Changing an antibody Fv against a helix-turn-helix protein

The target is a helix-turn-helix type 11 domain-containing protein from Euryarchaeota.

Target sequence: MGWRRQFETREKRINELRVLLKQKLNSGRDYFIQELVNDTDIPRSTVERYLYEYLNEEVEIYYEGPLKKIRYKGHGN

Starting Fv, numbered sequentially along each chain: VH: QVQLVQSGAEVKKPGASVKVSCKAFGYTFTEAIMHWVRQAPGQGLEWVGWIILDTGLTNYAQKFQGRVTMTRDTSISTAYMELSRLRSDDTAVYYCARRYHYSSRDIIWGQGTMVTVSS VL: DIQMTQSPSSVSASVGDRVTIACRASESIRFVLNWYQQRPGKAPQLLIYAASNLGSGVPSRFSGSGSGTDFTLTINSLQPEDFATYYCQQRIRSPYTFGGGTKLEIK

Predicted starting complex, target first:
Amino acid sequence: MGWRRQFETREKRINELRVLLKQKLNSGRDYFIQELVNDTDIPRSTVERYLYEYLNEEVEIYYEGPLKKIRYKGHGN
Amino acid sequence: QVQLVQSGAEVKKPGASVKVSCKAFGYTFTEAIMHWVRQAPGQGLEWVGWIILDTGLTNYAQKFQGRVTMTRDTSISTAYMELSRLRSDDTAVYYCARRYHYSSRDIIWGQGTMVTVSS
Amino acid sequence: DIQMTQSPSSVSASVGDRVTIACRASESIRFVLNWYQQRPGKAPQLLIYAASNLGSGVPSRFSGSGSGTDFTLTINSLQPEDFATYYCQQRIRSPYTFGGGTKLEIK
Repeated sequence: MGWRRQFETREKRINELRVLLKQKLNSGRDYFIQELVNDTDIPRSTVERYLYEYLNEEVEIYYEGPLKKIRYKGHGN
Repeated sequence: QVQLVQSGAEVKKPGASVKVSCKAFGYTFTEAIMHWVRQAPGQGLEWVGWIILDTGLTNYAQKFQGRVTMTRDTSISTAYMELSRLRSDDTAVYYCARRYHYSSRDIIWGQGTMVTVSS
Repeated sequence: DIQMTQSPSSVSASVGDRVTIACRASESIRFVLNWYQQRPGKAPQLLIYAASNLGSGVPSRFSGSGSGTDFTLTINSLQPEDFATYYCQQRIRSPYTFGGGTKLEIK
């Protein structure tokens, strides 16, 4: 039960994050990771883990000074 | 079980192009990323690129940039990799491999397509 | 590009042995590392994703560990069907490079 519930929650959270990224980043500006955290109520460490494992094809994660930012790569087609 | 079925083996001359197809069965086609990976005879695995199947966004390894084009036709659940200006060191088995956007538990590989480039 | 170095390049072992294969990245890849098994004449198959998670249907005798730059694949109680070549792959950023492979031979 726990592992099945965990996977279902993970997929929903990843999909929510992917949808939000496409909406927010379609504007062409870059975002701080904390903005995604604030908008999703997903803990920051979980947002980062999902970005690195599931969404890094579509999103570039980079540093601006000490702060971690993201940009969407979805302009290509 | 989920299958990816690739097109048959190809023999090409240097300078030609090849287009390999990868047809998906069993899953919603557009909820995935299709990777292309090649393996020269007796050698290791080499990543060629990926295509995001719902958006069509692509990313290629730099050594293939300008020679490879990845596309898909969502109406027939098929992805394509075209490699142009072939040379003998492009001889390899070419694999498609699919990762579901929301899960890494299942990465499904096609059976491979042998592409032989010889004069 | 992130270079992935596997060691050893080959290993011989007996059924029932414990085998450990190493993979090192030239820079931190955090946890974004996969392990694949390729049996002779077959396509690769996923064993481990995100450094330590078993792929679907993978026997529990396989395990992965590590983070940052140093990773290991462990096979507990080696079986005859584990004769194969093993590859690590980083997926943190493009190009998604593979290690050179480790060929496991059964004595």

All structures and binding effects here are computational predictions, not experimental measurements.

Q: What happens when the starting design takes VH L57R and VL V32L?

A: The pair is predicted to improve binding and becomes the running best. In CDR-H2, VH L57 rests against target K73. Arginine lies along target Y72 and H75 and hydrogen-bonds to the backbone of K73 and G74, which a leucine side chain cannot do. VL 32, in CDR-L1, touches target Y52 before and after. The arginine seems the likelier contributor, though this trial cannot separate the two.

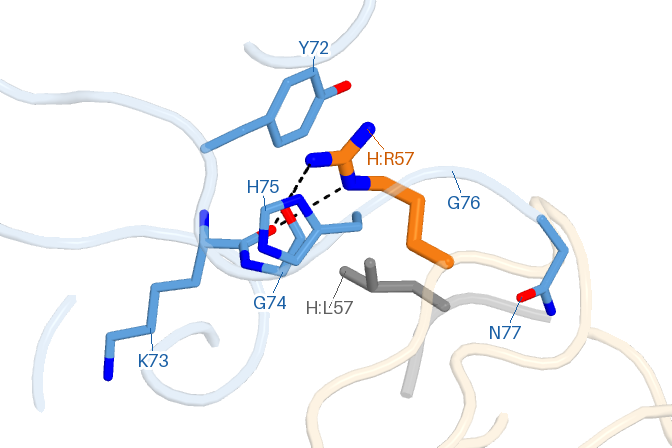
VH L57R beside target Y72 to N77, with the old side chain gray, the new one orange and target residues blue. In every panel, a dashed line is a polar contact in that particular model; a bond that most other predictions lack is treated as absent in the text.

Q: How does VH H101I, in CDR-H3, fare?

A: It is about level by the score, so the running best stays. Isoleucine keeps the histidine's packing against target R18 but gives up its hydrogen bond there. Next door, VH Y102 gains a hydrogen bond to target N15, which may offset the loss.

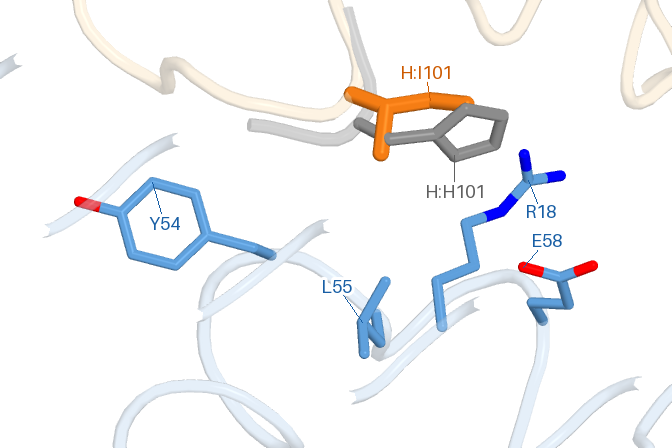
VH H101I with target R18, Y54, L55 and E58.

Q: What do VH D54W, VH R57Y and VL I92A do together?

A: The predicted effect is negative, and they are dropped. Tryptophan trades the salt bridges from VH D54 to target R18 and K22 for contacts with K22 and Y72. Tyrosine hydrogen-bonds to target H75 but lacks the arginine's bonds to the target backbone. VL 92, in CDR-L3, keeps its backbone bond to target N56. The Fv also shifts, taking VH I33 and W50 off target E57. Aromatic bulk may be a poor substitute for these polar contacts.

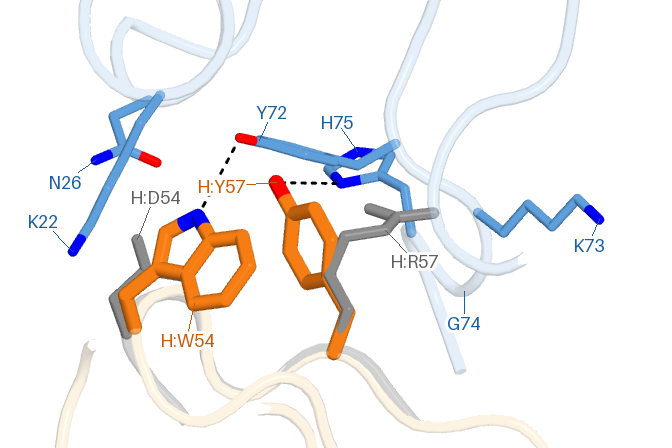
VH R57Y and D54W near target K22, N26 and Y72 to H75, with the old binder laid onto the new pose.

Q: What about VH T55I with VH R99Q?

A: This variant is far inferior by the score and is set aside. VH T55 only grazes target R18 and K22, whereas VH R99, in CDR-H3, forms a salt bridge with target E57, lies against target Y54 and bonds to its backbone. Losing that positive charge is a plausible cause, but the variant cannot be placed reliably, so its contacts are unknown.

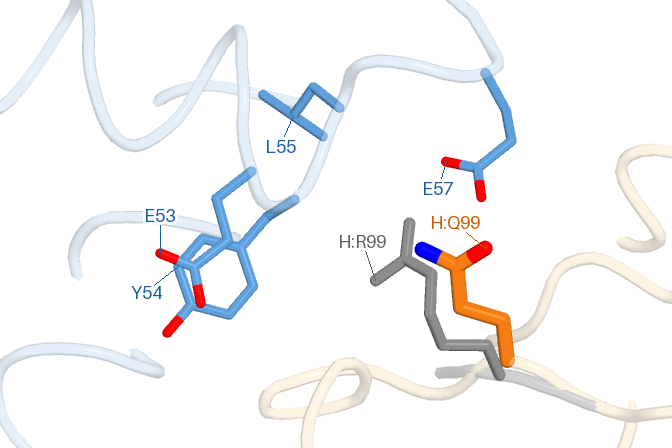
VH R99Q laid onto the earlier design's pose, near target E53, Y54, L55 and E57.

Q: What does VH R99H do on its own?

A: Predicted binding is essentially unchanged, and arginine stays. Histidine replaces the salt bridge to target E57 with a hydrogen bond and lets go of target Y54, while VL R91 gains a backbone bond to target N56. A salt bridge from VH 99 thus appears dispensable when a suitable donor still reaches the carboxylate.

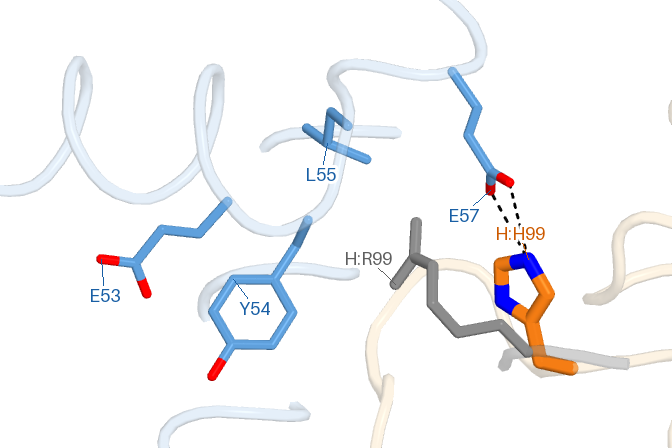
VH R99H with target E53, Y54, L55 and E57.

Q: How does VH R99Y fare alongside VL Y49F?

A: The pair is predicted to impair binding severely and is not kept. VL Y49 is a framework residue that just brushes target E53. No dependable arrangement of the complex emerges, so one can only infer that tyrosine may fit beside target E57 less well than arginine or histidine.

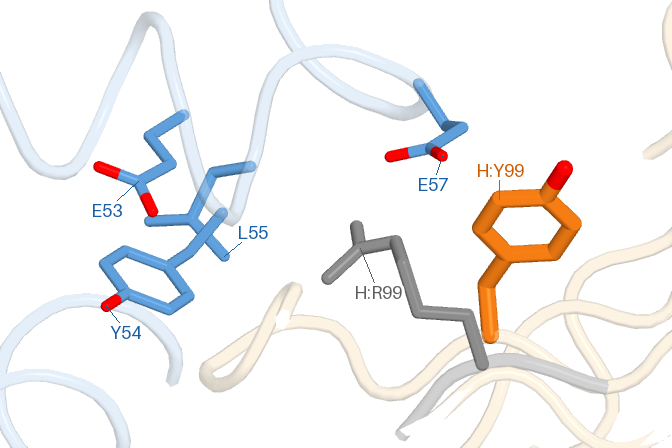
VH R99Y laid onto the earlier design's pose, beside target E53, Y54, L55 and E57.

Q: What follows from VH H35D and VH N59S?

A: The predicted effect is about neutral, leaving the running best as it is. In CDR-H1, aspartate replaces a hydrogen bond to target E57 with a nearby like charge, and serine at VH 59 loses touch with target G74. Both look costly, but VH W50 gains a hydrogen bond to target E57 and VH R105 reaches target F7, which may compensate.

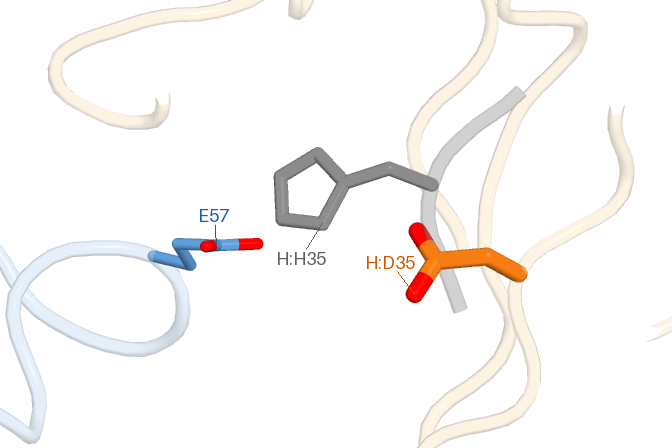
VH H35D next to target E57.

Q: What is the effect of combining VH H101I, VH S104L and VL S94D?

A: The combination is superior by the score and becomes the running best. VH S104 hydrogen-bonds to target E53, while leucine packs against both E53 and Y54. VL S94 has no stable partner, but aspartate forms a salt bridge with target K73. VH I101 still leans on target R18. Since that change alone is neutral, the added packing, the new charge pair or both probably account for the gain.

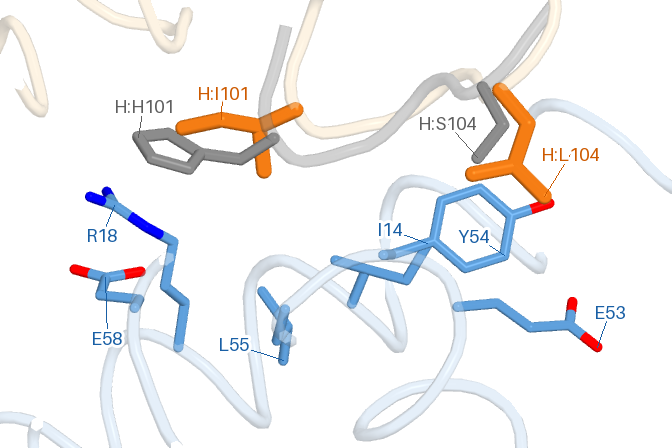
VH H101I and S104L among target I14, R18, E53, Y54, L55 and E58.

Q: What happens with VH D54Y, VH N59D and VH Y102F?

A: The predicted effect is strongly negative, and none is kept. The changes remove the charge at VH 54 that pairs with target R18 and K22, put an acid at the position facing target G74, and strip the hydroxyl from VH Y102, a hydrogen-bond partner of target N15. The variant's position on the target is uncertain, and this trial cannot divide the blame.

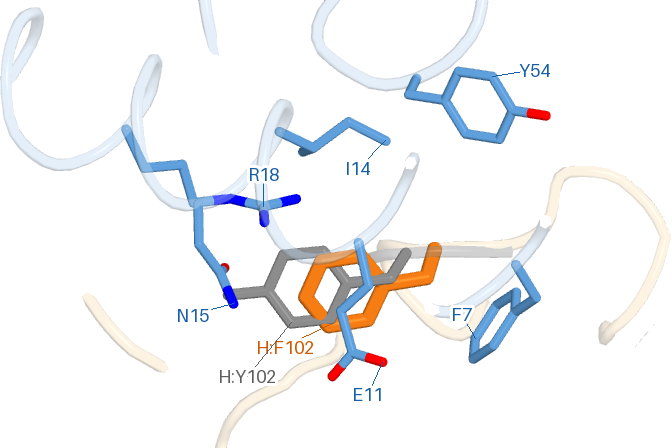
VH Y102F with target F7, E11, I14, N15, R18 and Y54.

Q: How do VH W50R, VL L32Y and VL I92S fare?

A: They are predicted to impair binding greatly and are discarded. VH W50, in CDR-H2, lies against target E57 and K73. Arginine still meets E57 but brings a positive charge close to K73, which may repel it. VL Y32 merely skims target Y52, where leucine rests on E53, and VL S92 loses a faint contact with target N56. Any of these could contribute.

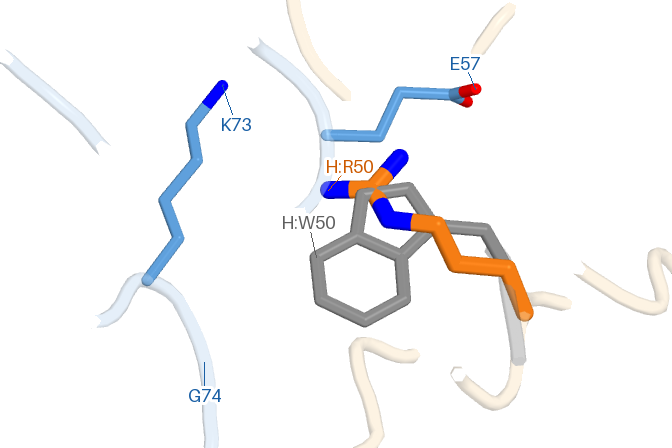
VH W50R near target E57, K73 and G74.

Q: What does VH R57L, a return to the starting residue, do?

A: The result is far inferior by the score, so arginine stays. Leucine still lies along target Y72, G74 and H75, but the hydrogen bonds to the backbone of K73 and G74 disappear, and some packing by VH N59 and R99 goes too. This single change isolates the value of VH R57 and suggests that the target loop needs donors for its backbone as well as cover.

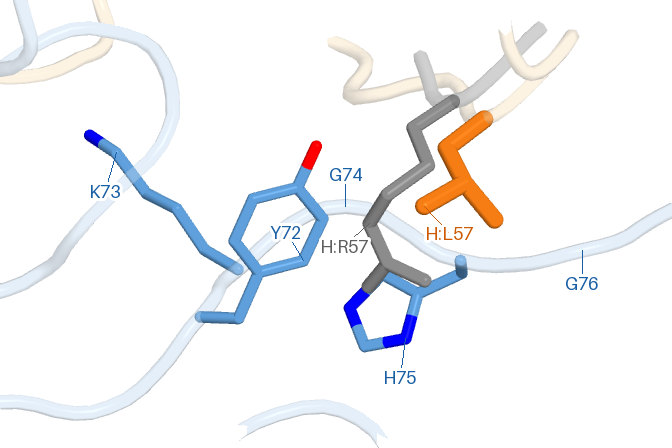
VH R57L along target Y72 to G76.

Q: What about VL I92N alone?

A: The predicted effect is positive, and this is the new running best. Isoleucine hardly reaches target N56, whereas asparagine makes a backbone hydrogen bond to it. Neighboring VL R91 also gains a bond to the backbone of target E53. Because VL N92 bonds through its main chain, its side chain may help indirectly, by settling CDR-L3 against the target.

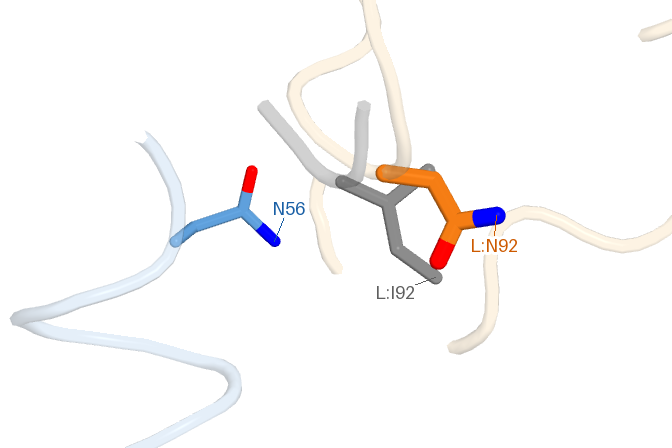
VL I92N beside target N56.

Q: What comes of VH G56Y with VL D94W?

A: The pair is predicted to impair binding sharply and is left behind. Tyrosine gains packing and a backbone hydrogen bond at target N77, which glycine only brushes. Tryptophan, however, gives up the salt bridge to target K73 and scarcely touches it. The lost charge pair may outweigh the new contacts, or CDR-H2 may need the flexibility of glycine.

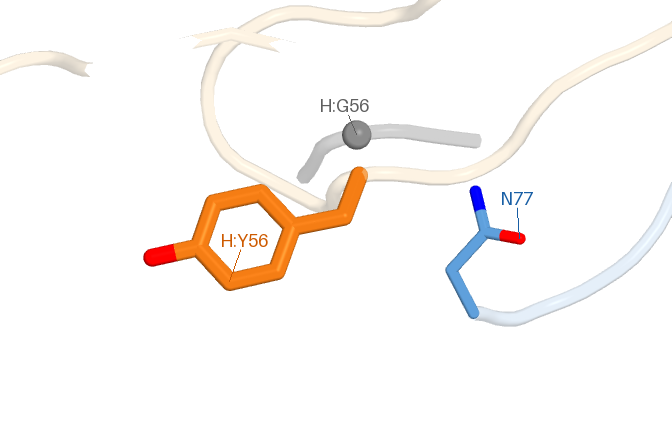
VH G56Y beside target N77.

Q: How does VH I101Y compare?

A: The score hardly distinguishes it from the running best, which keeps isoleucine. Tyrosine retains the packing on target R18 and adds a hydrogen bond to it, while VH Y102 gains a backbone bond to target R10. Histidine, isoleucine and tyrosine all fare similarly here, suggesting that a hydrogen bond from this position adds little.

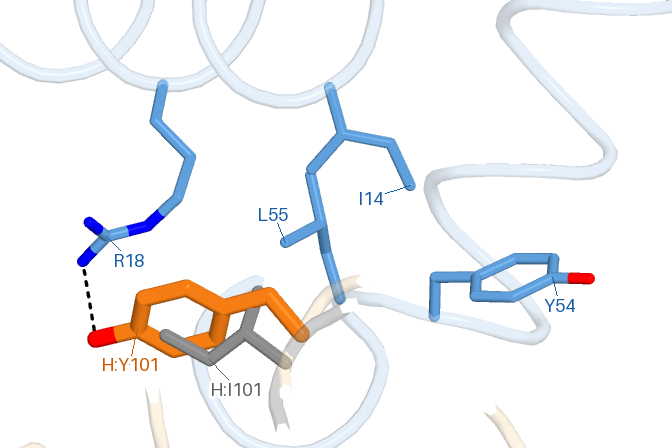
VH I101Y with target I14, R18, Y54 and L55.

Q: What do VH I52Y and VH R57D do together?

A: Their predicted effect is heavily negative, and both are rejected. In the running best, VH I52 sits against target E58 and VH R57 bonds to the backbone of target K73 and G74. The variant has no trustworthy modelled placement. An aspartate side chain cannot donate those bonds, which fits the leucine result, though the larger tyrosine might also crowd the site.

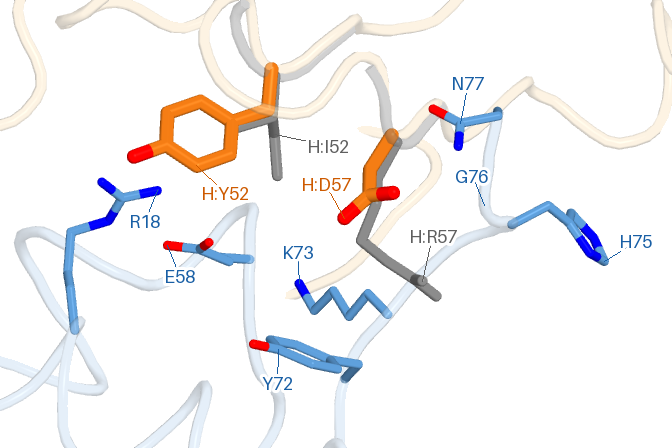
VH R57D and I52Y laid onto the earlier design's pose, near target R18, E58, Y72, K73 and H75.

Q: What happens with VH N59D by itself?

A: It is far inferior by the score, and asparagine remains. Both side chains rest on target G74. Elsewhere, VH W50 gains contact with G74, and VL R91 loses its bond to the backbone of target E53. These contacts do not explain so large a drop. Serine is tolerated here alongside VH H35D, so the added charge may be the problem.

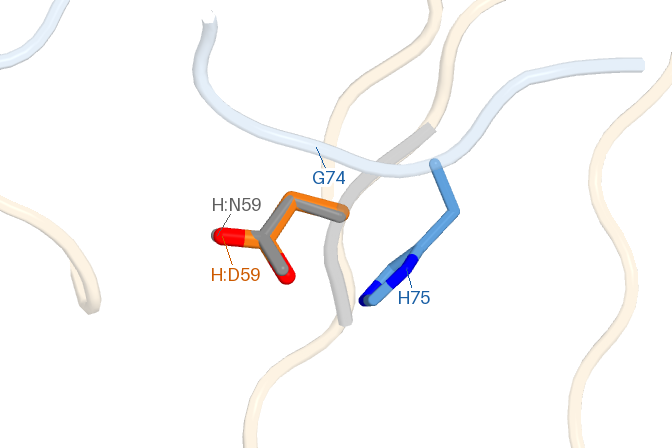
VH N59D near target G74 and H75.

Q: How does VH I52V fare?

A: It is predicted to leave binding about the same and is not adopted. Valine is one carbon smaller and meets target E58 as isoleucine does, so that carbon seems to matter little.

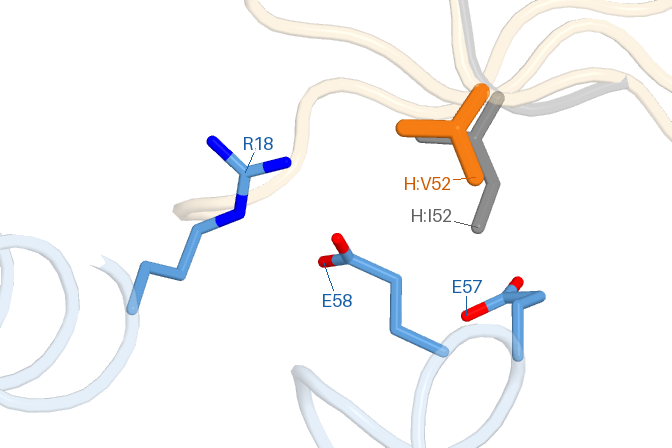
VH I52V with target R18, E57 and E58.

Q: What is the effect of VH L104D?

A: The change is predicted to impair binding substantially, so leucine stays. Leucine lies against target E53 and Y54, while aspartate makes only glancing contact with them. Since the starting serine also engages E53, repulsion between carboxylates is a likelier explanation than polarity alone.

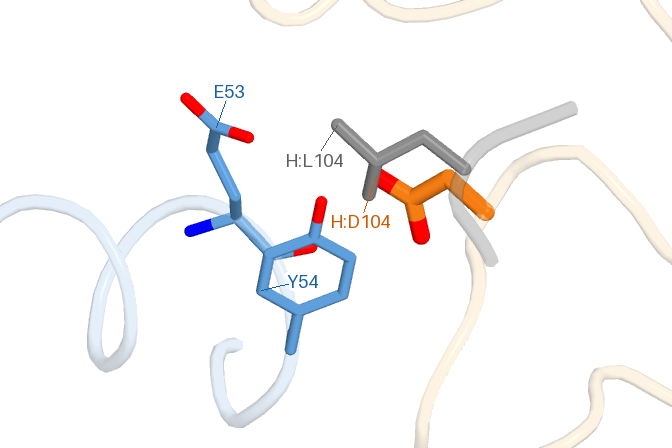
VH L104D beside target E53 and Y54.

The best design overall comes from the VL I92N trial. It carries VH L57R, H101I and S104L with VL V32L, I92N and S94D. It is far superior to the start by the score, and its interface is predicted with confidence.

Final sequence: VH: QVQLVQSGAEVKKPGASVKVSCKAFGYTFTEAIMHWVRQAPGQGLEWVGWIILDTGRTNYAQKFQGRVTMTRDTSISTAYMELSRLRSDDTAVYYCARRYIYSLRDIIWGQGTMVTVSS VL: DIQMTQSPSSVSASVGDRVTIACRASESIRFLLNWYQQRPGKAPQLLIYAASNLGSGVPSRFSGSGSGTDFTLTINSLQPEDFATYYCQQRNRDPYTFGGGTKLEIK

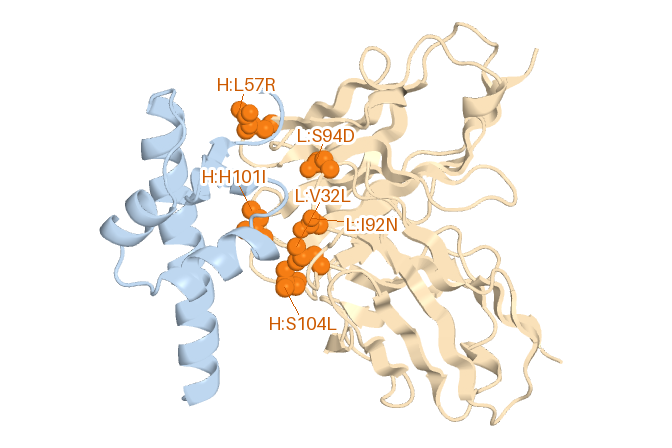
The whole final complex, with the target pale blue, the binder pale orange and side chains that differ from the start as orange spheres.

The predictions favor a binder that offers hydrogen bonds to the backbone of target K73 and G74. Arginine at VH 57 is the best-supported choice, since leucine covers the same loop and fares far worse. They also favor asparagine at VL 92, whose backbone bonds to target N56. Leucine at VH 104, against target E53 and Y54, and aspartate at VL 94, opposite target K73, look useful too, although their gains are not separated.

Target E57 is central to the modelled interface, surrounded by VH I33, H35, W50 and R99 and VL R91 and Y96. It appears to suit aromatic packing combined with positive or hydrogen-donating side chains, including arginine or histidine at VH 99. On the target's helical surface, the favored design pairs the acid VH D54 with target R18 and sets the aromatic VH Y102 against target E11, I14 and N15, though neither is tested alone. There is latitude at VH 101, which accepts varied side chains that pack on target R18, and at VH 52, where valine matches isoleucine.

The predictions disfavor aspartate at VH 59 and VH 104. With less certainty, because the changes come in groups, they also disfavor aspartate or tyrosine at VH 57, glutamine or tyrosine at VH 99, arginine at VH 50, and large aromatics in place of the salt-bridging aspartates at VH 54 and VL 94.